Fitting a nanobody to a Bacillaceae nuclease

How does a binder settle onto a surface that is greasy in one spot and positively charged in the next? This site on a DNA-entry nuclease from Bacillaceae spreads leucines, valine and tyrosines across helices and a loop, among lysines and an arginine. A partner has to cover the nonpolar groups without cutting the polar ones off from hydrogen bonds.

The target sequence: MEVQYDAQDRMKYHPDYHPNHKKPYTTRELAYICKYYGFGKVKGVALSLGRTETTIRQLVNVLRKNETFEKYKAMGE

The starting nanobody: QVQLVESGGGLVQAGGSLRLSCAASGFTIRNYIGHWYRQAPGKEREWVAAIDPGGGETHYADSVKGRFTISRDNAKNTVYLQMNSLKPEDTAVYYCNVEYFSATARLSNYWGQGTQVTVSA

Structure prediction before any mutation:
């Protein structure tokens, strides 16, 4: 399958790069995301977790909206 | 009807133990992250512990590490909190919370109504 990118230069879903794309999130993943999101490393975080950058950004928006971002960030420390 | 119900709270002397249960009905908790929170009078609610859906990863607030153990039995649709070496400072209403973040980053979550734990000196 050919690697494809969206208009924002984010890799679209590809089964070889995003093996966890179709799985719900674990606490370890949530903690990791929240720890490193603010350092501008979203592409690296997404690659490390086997998930798309778009989905990681959507998740962070949800975590901020439900006010649990800081809870998961603290778990990662 | 979707519902979480905590039980197992009560009055216990310092150094004692209690086991809290959080039973879900109307949905299955198998895919949810389990949490316990507590709220002491006049204080903000604080997070206590978390457990992954499969039970393989657990996390604790520093104030309870080594004394409290979160666990789950997905067949019984229940999350537990074993509380050992209890201190008066552990006195609070304890709340169960479950969270699910779907692969598409959609949130489902539920809260119980709480169970009182009182630890006397």
């Amino acid at each position: 399958m050919e690697v494809q990118y969206d208009a924002q230069d984010r890799m679209k879903y590809h089964p070889d790069y995003h093996p966890n794309h179709k799985k719900p999130y674990t606490t370890r993943e949530l903690a990791y995301i929240c720890k490193y999101y603010g350092f501008g490393k979203v592409k690296g975080v997404a690659l490390s977790l086997g998930r798309t950058e778009t989905t990681i950004r959507q998740l962070v928006n949800v975590l901020r909206k439900n006010e649990t971002f800081e809870k998961y960030k603290a778990m990662g420390e | 009807q979707v519902q979480l119900v905590e039980s197992g709270g009560g009055l216990v002397q310092a150094g004692g133990s209690l086991r809290l249960s959080c039973a879900a009905s109307g949905f299955t908790i198998r895919n949810y992250i389990g949490h316990w929170y507590r709220q002491a009078p006049g204080k903000e609610r604080e997070w206590v512990a978390a457990i992954d859906p499969g039970g393989g990863e657990t996390h604790y607030a520093d104030s309870v590490k080594g004394r409290f153990t979160i666990s789950r039995d997905n067949a019984k649709n229940t999350v537990y909190l074993q509380m050992n070496s209890l201190k008066p400072e552990d006195t609070a209403v304890y709340y169960c919370n479950v969270e699910y973040f779907s692969a598409t980053a959609r949130l489902s979550n539920y809260w119980g109504q709480g169970t009182q734990v009182t630890v006397s000196a």

All structures and binding effects here are computed estimates, untested by experiment. Residues are numbered sequentially along each chain, without an antibody numbering scheme. Each mutant is built on the current lead, initially the starting nanobody, and compared with it. Swaps always refer to the binder.

The first mutant is I33L, in CDR1, where the isoleucine rests against the target's T27. Would this be a step backward?

Result: Yes, predicted binding worsens, and the complex has no reliable modelled arrangement. Leucine is equally greasy but branches farther from the backbone, so shape may matter here.

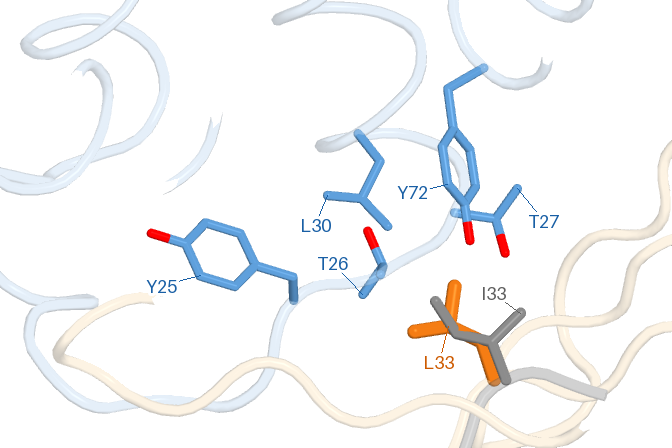
I33L near the target's T27, L30 and Y72, with the old side chain gray, the new one orange and target residues blue. Throughout, dashed lines are the polar contacts of just the one model drawn; the text goes by what most predictions agree on, which may be fewer bonds.

In CDR2, D52 lies against the target's T27 and hydrogen bonds to both its side chain and backbone. If D52R were the only difference, would binding remain the same?

Result: No, it is predicted to decrease, with the docking uncertain. A long, positive hydrogen bond donor is probably a poor substitute for a compact acceptor.

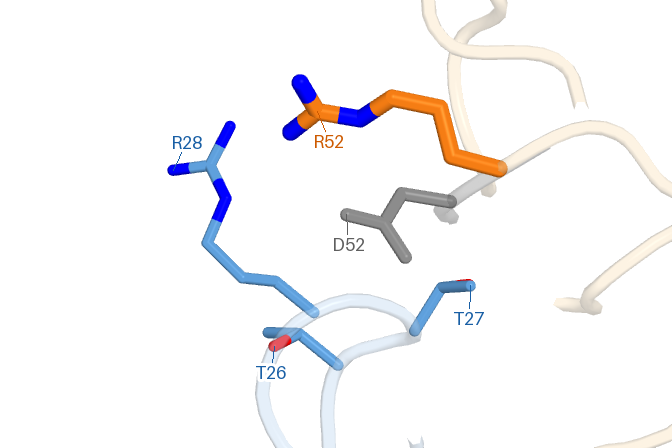
D52R beside the target's T26, T27 and R28.

Next comes D52S+F101S+L107F. Besides the aspartate at the target's T27, this changes two CDR3 residues. L107 touches the target's N66, while F101 meets its Y25, L30, L59, V62, L63 and Y72 and forms a backbone-to-backbone hydrogen bond with Y25. Does the combination hurt binding?

Result: Yes, predicted binding falls sharply, leaving no trustworthy structure. Losing the phenyl ring plausibly uncovers the hydrophobic patch, though the three effects cannot be separated.

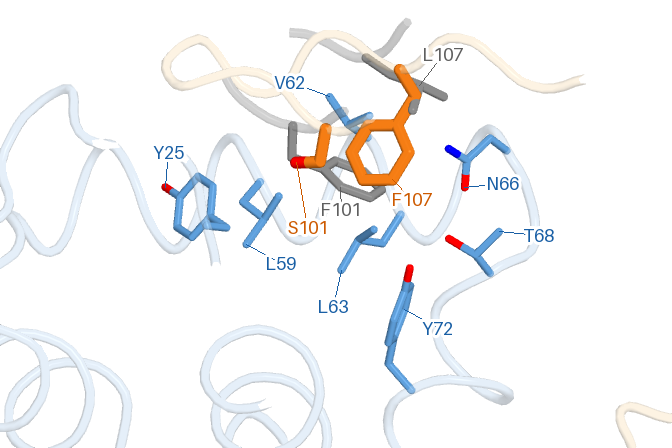
F101S and L107F among target residues including Y25, L59, V62 and N66.

T104, in CDR3, only grazes the target's Q58. Is it true that T104I would impair recognition?

Result: True, recognition is predicted to suffer, and the binder's placement becomes unclear. So faint an original contact does not explain the loss.

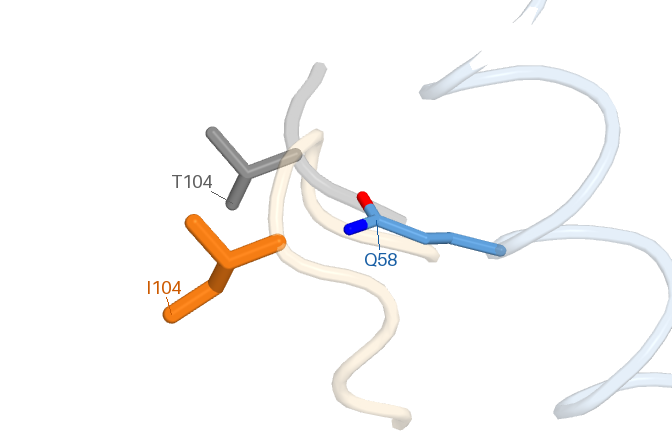
T104I with the target's Q58.

D52L puts a hydrocarbon of similar size in place of the aspartate bonded to the target's T27. Would that set the binder back?

Result: Yes, modelled binding weakens, with no dependable fit. Leucine's side chain cannot accept hydrogen bonds, which likely leaves the threonine short of a partner.

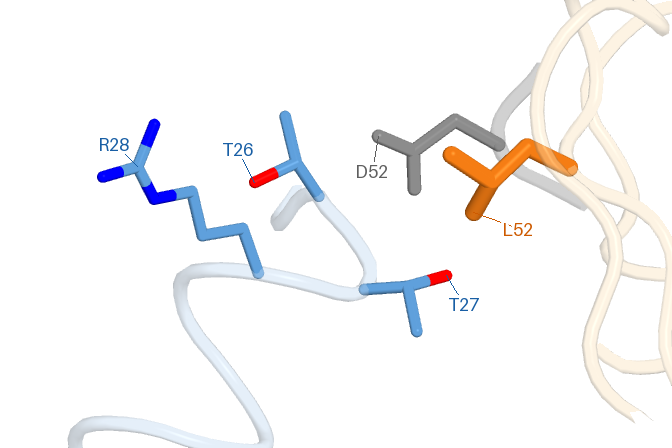
D52L next to the target's T26, T27 and R28.

N97, at the base of CDR3, has no consistent contact with the target. With N97R as the only change, would binding stay the same?

Result: No, it is expected to decrease, and the geometry is unresolved. No lost contact accounts for this, although a positive charge near the target's K71 could be unwelcome.

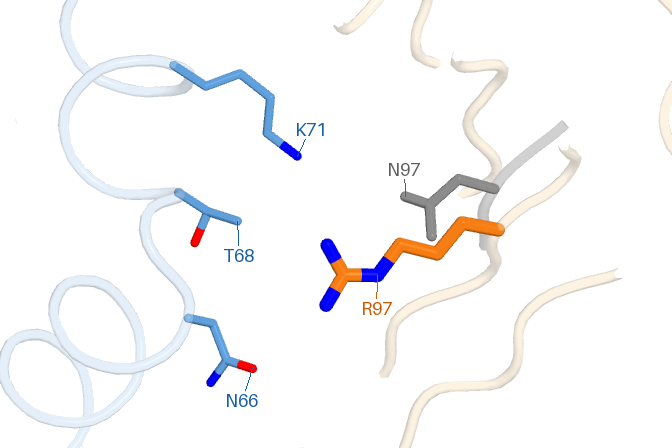
N97R with the target's N66, T68 and K71.

D52K+H59R+E99R changes three polar residues. D52 and its CDR2 neighbor H59 hydrogen bond to the target's T27, and H59 also touches M75. E99, in CDR3, forms a salt bridge with the target's K71 and a hydrogen bond with Y72. Does this set hurt binding?

Result: Yes, the predicted loss is large, and no convincing complex emerges. Trading two acids and a histidine for three positive side chains probably repels this basic site, but no single swap can be blamed.

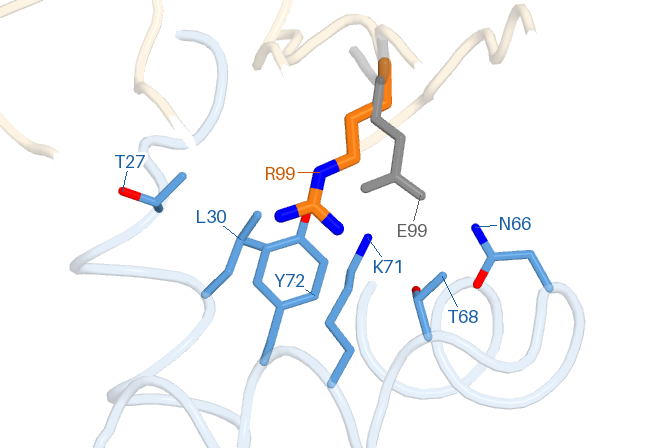
E99R overlaid on the earlier design's pose, near the target's K71 and Y72.

T104R puts a long, charged side chain where threonine brushes the target's Q58. True or false: this would impair recognition.

Result: False; predicted recognition improves greatly, and this mutant becomes the current lead. R104 still only skims Q58, while the binder's E57 gains a hydrogen bond to the target's T27. These contacts hardly explain so large a gain. Since isoleucine fared worse here, this exposed position may prefer a water-friendly side chain.

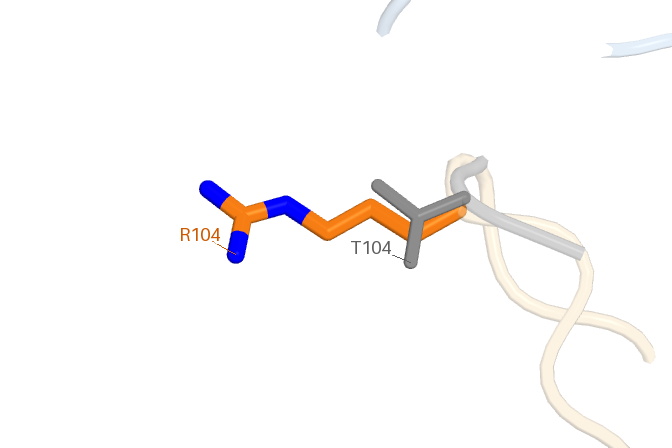
T104R, with no target residue close enough to be drawn.

With R104 in place, A105G removes the CDR3 methyl group that sits against the target's Q58 and L59. Is this a step backward?

Result: Yes, a long one in the prediction, with no well-defined binding mode. Glycine gives up packing and adds flexibility, either of which could unsettle the loop.

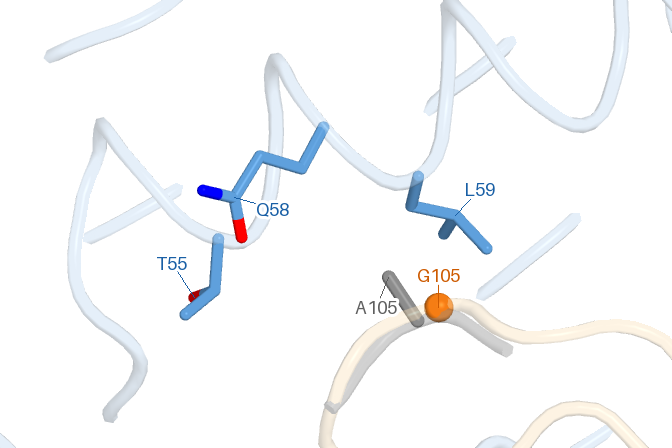
A105G facing the target's T55, Q58 and L59.

D52N keeps the shape of the aspartate that hydrogen bonds to the target's T27, but drops its charge. If nothing else differed, would binding hold steady?

Result: No, computed binding decreases. N52 is left with only a glancing contact to T27, and the binder's E57 loses its hydrogen bond there too. With arginine and leucine also faring worse, the position appears to need the carboxylate itself.

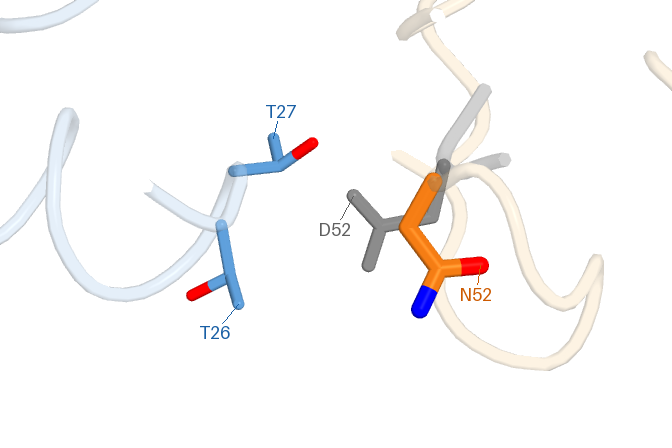
D52N alongside the target's T26 and T27.

I33L returns, now on the lead carrying R104, and again replaces the isoleucine that leans on the target's T27. Does it hurt binding in this setting?

Result: Yes, severely by prediction, and where the binder sits is again uncertain. Losses in two backgrounds suggest that isoleucine's particular branching suits this spot.

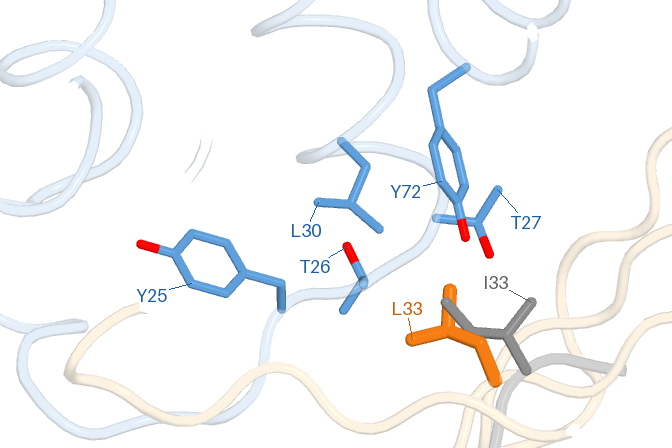
I33L with the target's Y25, T26, T27, L30 and Y72.

D52S+E99K+A103L alters the aspartate at the target's T27, the glutamate at its K71 and Y72, and a CDR3 alanine nestled against its K22 and K23. Is it true that recognition would suffer?

Result: True, predicted recognition is badly impaired, with no credible docking. Lysine would face a like charge at K71 and leucine might crowd the target's loop, but neither swap is tested alone.

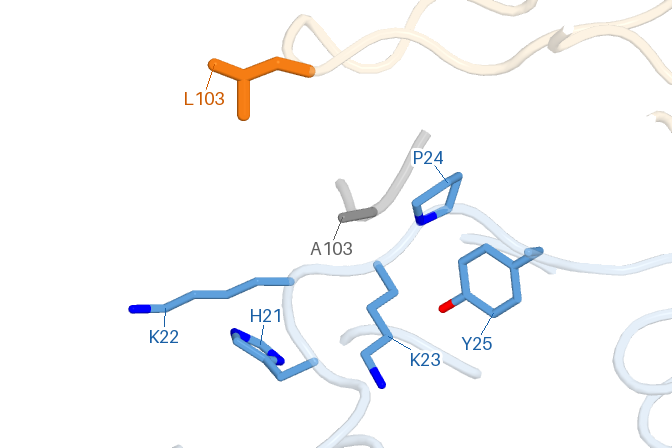
A103L superimposed on the earlier design's pose, by the target's K22, K23 and P24.

D52L+F101D+A105N replaces the aspartate at the target's T27, the ring in its hydrophobic patch and the methyl at its Q58 and L59. Would the binder lose ground?

Result: Yes, modelled binding worsens greatly, and the interface cannot be pinned down. Together the swaps put grease at a polar contact and polar groups at greasy ones, a likely mismatch.

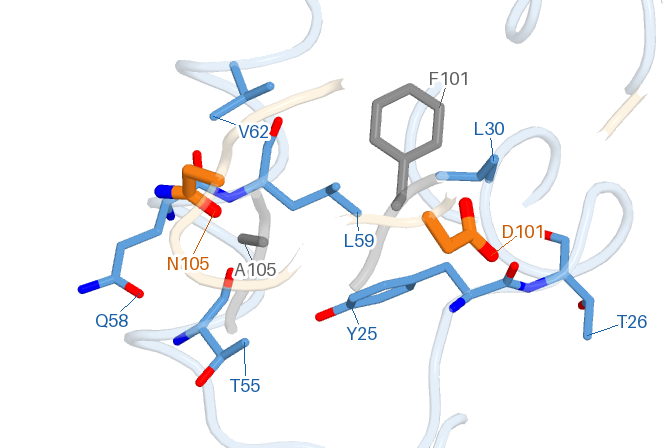
F101D and A105N laid over the earlier design's pose, near the target's Y25, L30, Q58 and L59.

A103S adds a hydroxyl to the alanine touching the target's K22 and K23. Were this the only difference, would binding be unchanged?

Result: No, it is predicted to drop steeply, without a reliable structure to inspect. The original contacts offer no clear reason why so small a change costs so much.

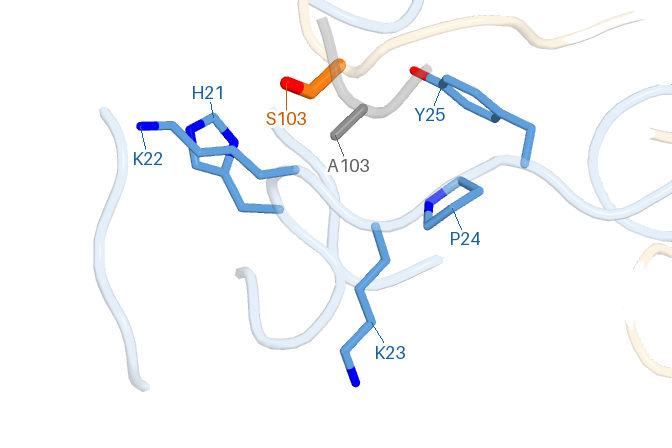
A103S beside the target's loop from H21 to Y25.

A50I+F101Y+A105L enlarges three side chains: the CDR2 alanine that meets the target's M75 in the starting complex, the ring in its hydrophobic patch, and the alanine at its Q58 and L59. Does the extra bulk hurt binding?

Result: Yes, the expected damage is heavy, and the fit is left in doubt. Crowding or a buried tyrosine hydroxyl could be responsible, though this mutant cannot tell us which.

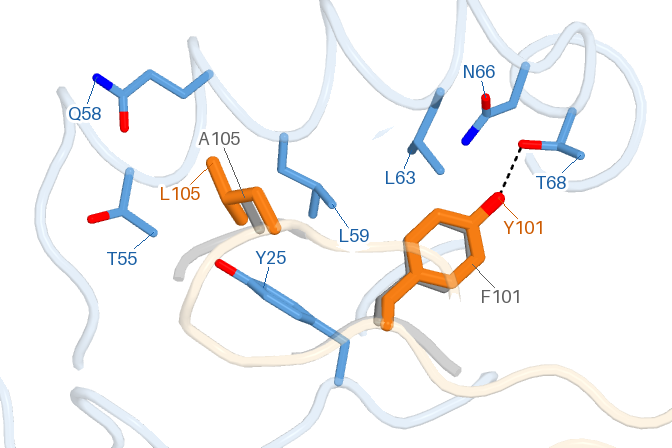
F101Y and A105L with target residues including Y25, Q58, L59 and L63.

Now consider E57V+A103S+L107Y. In CDR2, E57 hydrogen bonds to the target's T27 and lies along R28, forming a salt bridge with it. A103 touches the target's K22 and K23, and L107 its N66. True or false: these swaps would impair recognition.

Result: False; predicted recognition improves, and all three join R104 in the current lead. V57 keeps the packing against R28 without the salt bridge, S103 keeps both lysine contacts, and Y107 reaches V62 as well as N66. The binder's H59 gains packing and a hydrogen bond with T27. Broader coverage by tyrosine may help, but no swap can claim the credit. A103S alone was strongly unfavorable, so its effect either depends on its companions or is outweighed by them.

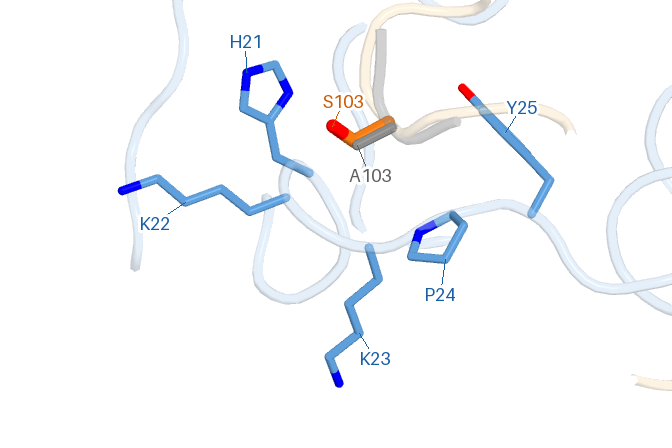
A103S with the target's H21, K22, K23, P24 and Y25.

On this lead, A105G again removes the methyl resting on the target's Q58 and L59. Would it be a step backward here?

Result: Yes, predicted binding worsens substantially. G105 loses both contacts and merely brushes the target's V62. The binder's S103 picks up a hydrogen bond to the backbone of the target's K22, apparently too little to compensate. Both glycine mutants suggest that the methyl is worth keeping.

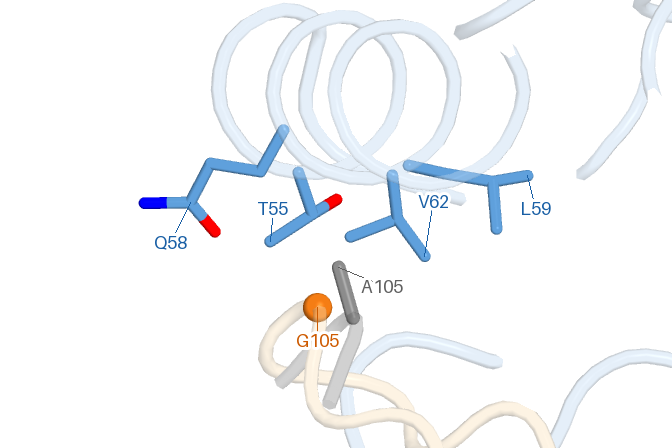
A105G near the target's T55, Q58, L59 and V62.

H35, in CDR1, sits against the target's K71 and Y72 and hydrogen bonds to both. If H35D were the only difference, would binding remain the same?

Result: No, it is predicted to increase, and the swap is kept. D35 gives up the Y72 contacts but forms a salt bridge with K71. That lysine also pairs with the binder's E99 and hydrogen bonds to its Y37, and a second negative partner seems to outweigh the lost packing.

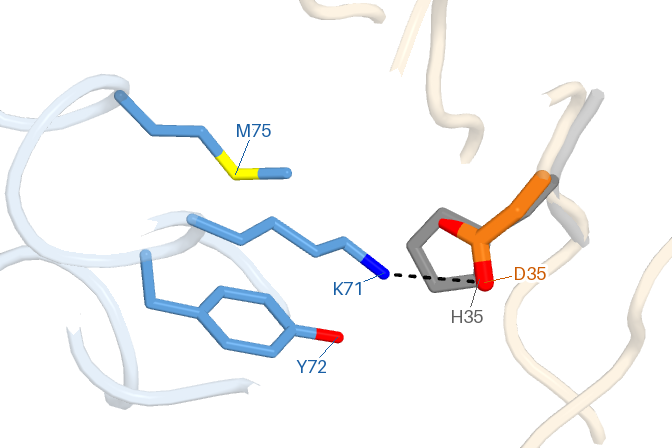
H35D with the target's K71, Y72 and M75.

The best design overall is therefore H35D+E57V+A103S+T104R+L107Y. It is predicted to bind far better than the starting nanobody, and its interface is modelled with confidence.

Its sequence: QVQLVESGGGLVQAGGSLRLSCAASGFTIRNYIGDWYRQAPGKEREWVAAIDPGGGVTHYADSVKGRFTISRDNAKNTVYLQMNSLKPEDTAVYYCNVEYFSSRARYSNYWGQGTQVTVSA

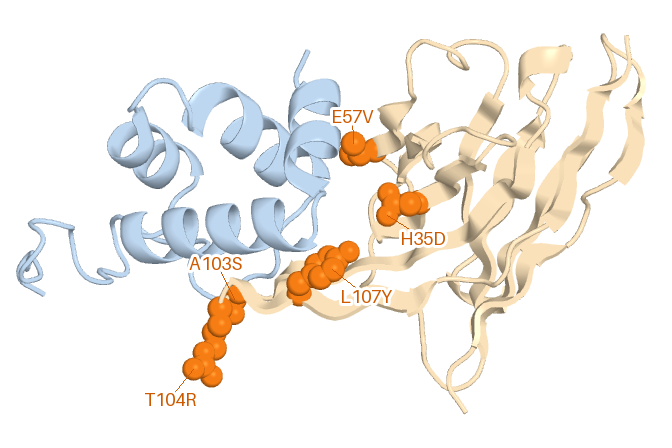
The whole final complex, with the target pale blue, the binder pale orange and side chains that differ from the start as orange spheres.

So what does this target want? At its T27, the predictions favor aspartate at binder position 52, flanked by I33 and H59. At its K71, they favor acids at 35 and 99, supported by the framework residues Y37 and W47. For its hydrophobic patch, the models keep F101 against Y25, L30, L59, V62, L63 and Y72, with a small alanine at 105 beside Q58 and L59. The case for F101 and E99 rests on their contacts and on combined swaps only.

Around the edge, the predictions favor arginine at 104, despite its lack of firm contact, and V57, S103 and Y107 as a set. They argue against leucine at 33, glycine at 105, isoleucine at 104, S103 on its own and even asparagine in place of D52. They also discourage positive charge facing the target's T27 or K71, and enlarging positions 50, 101 and 105 together.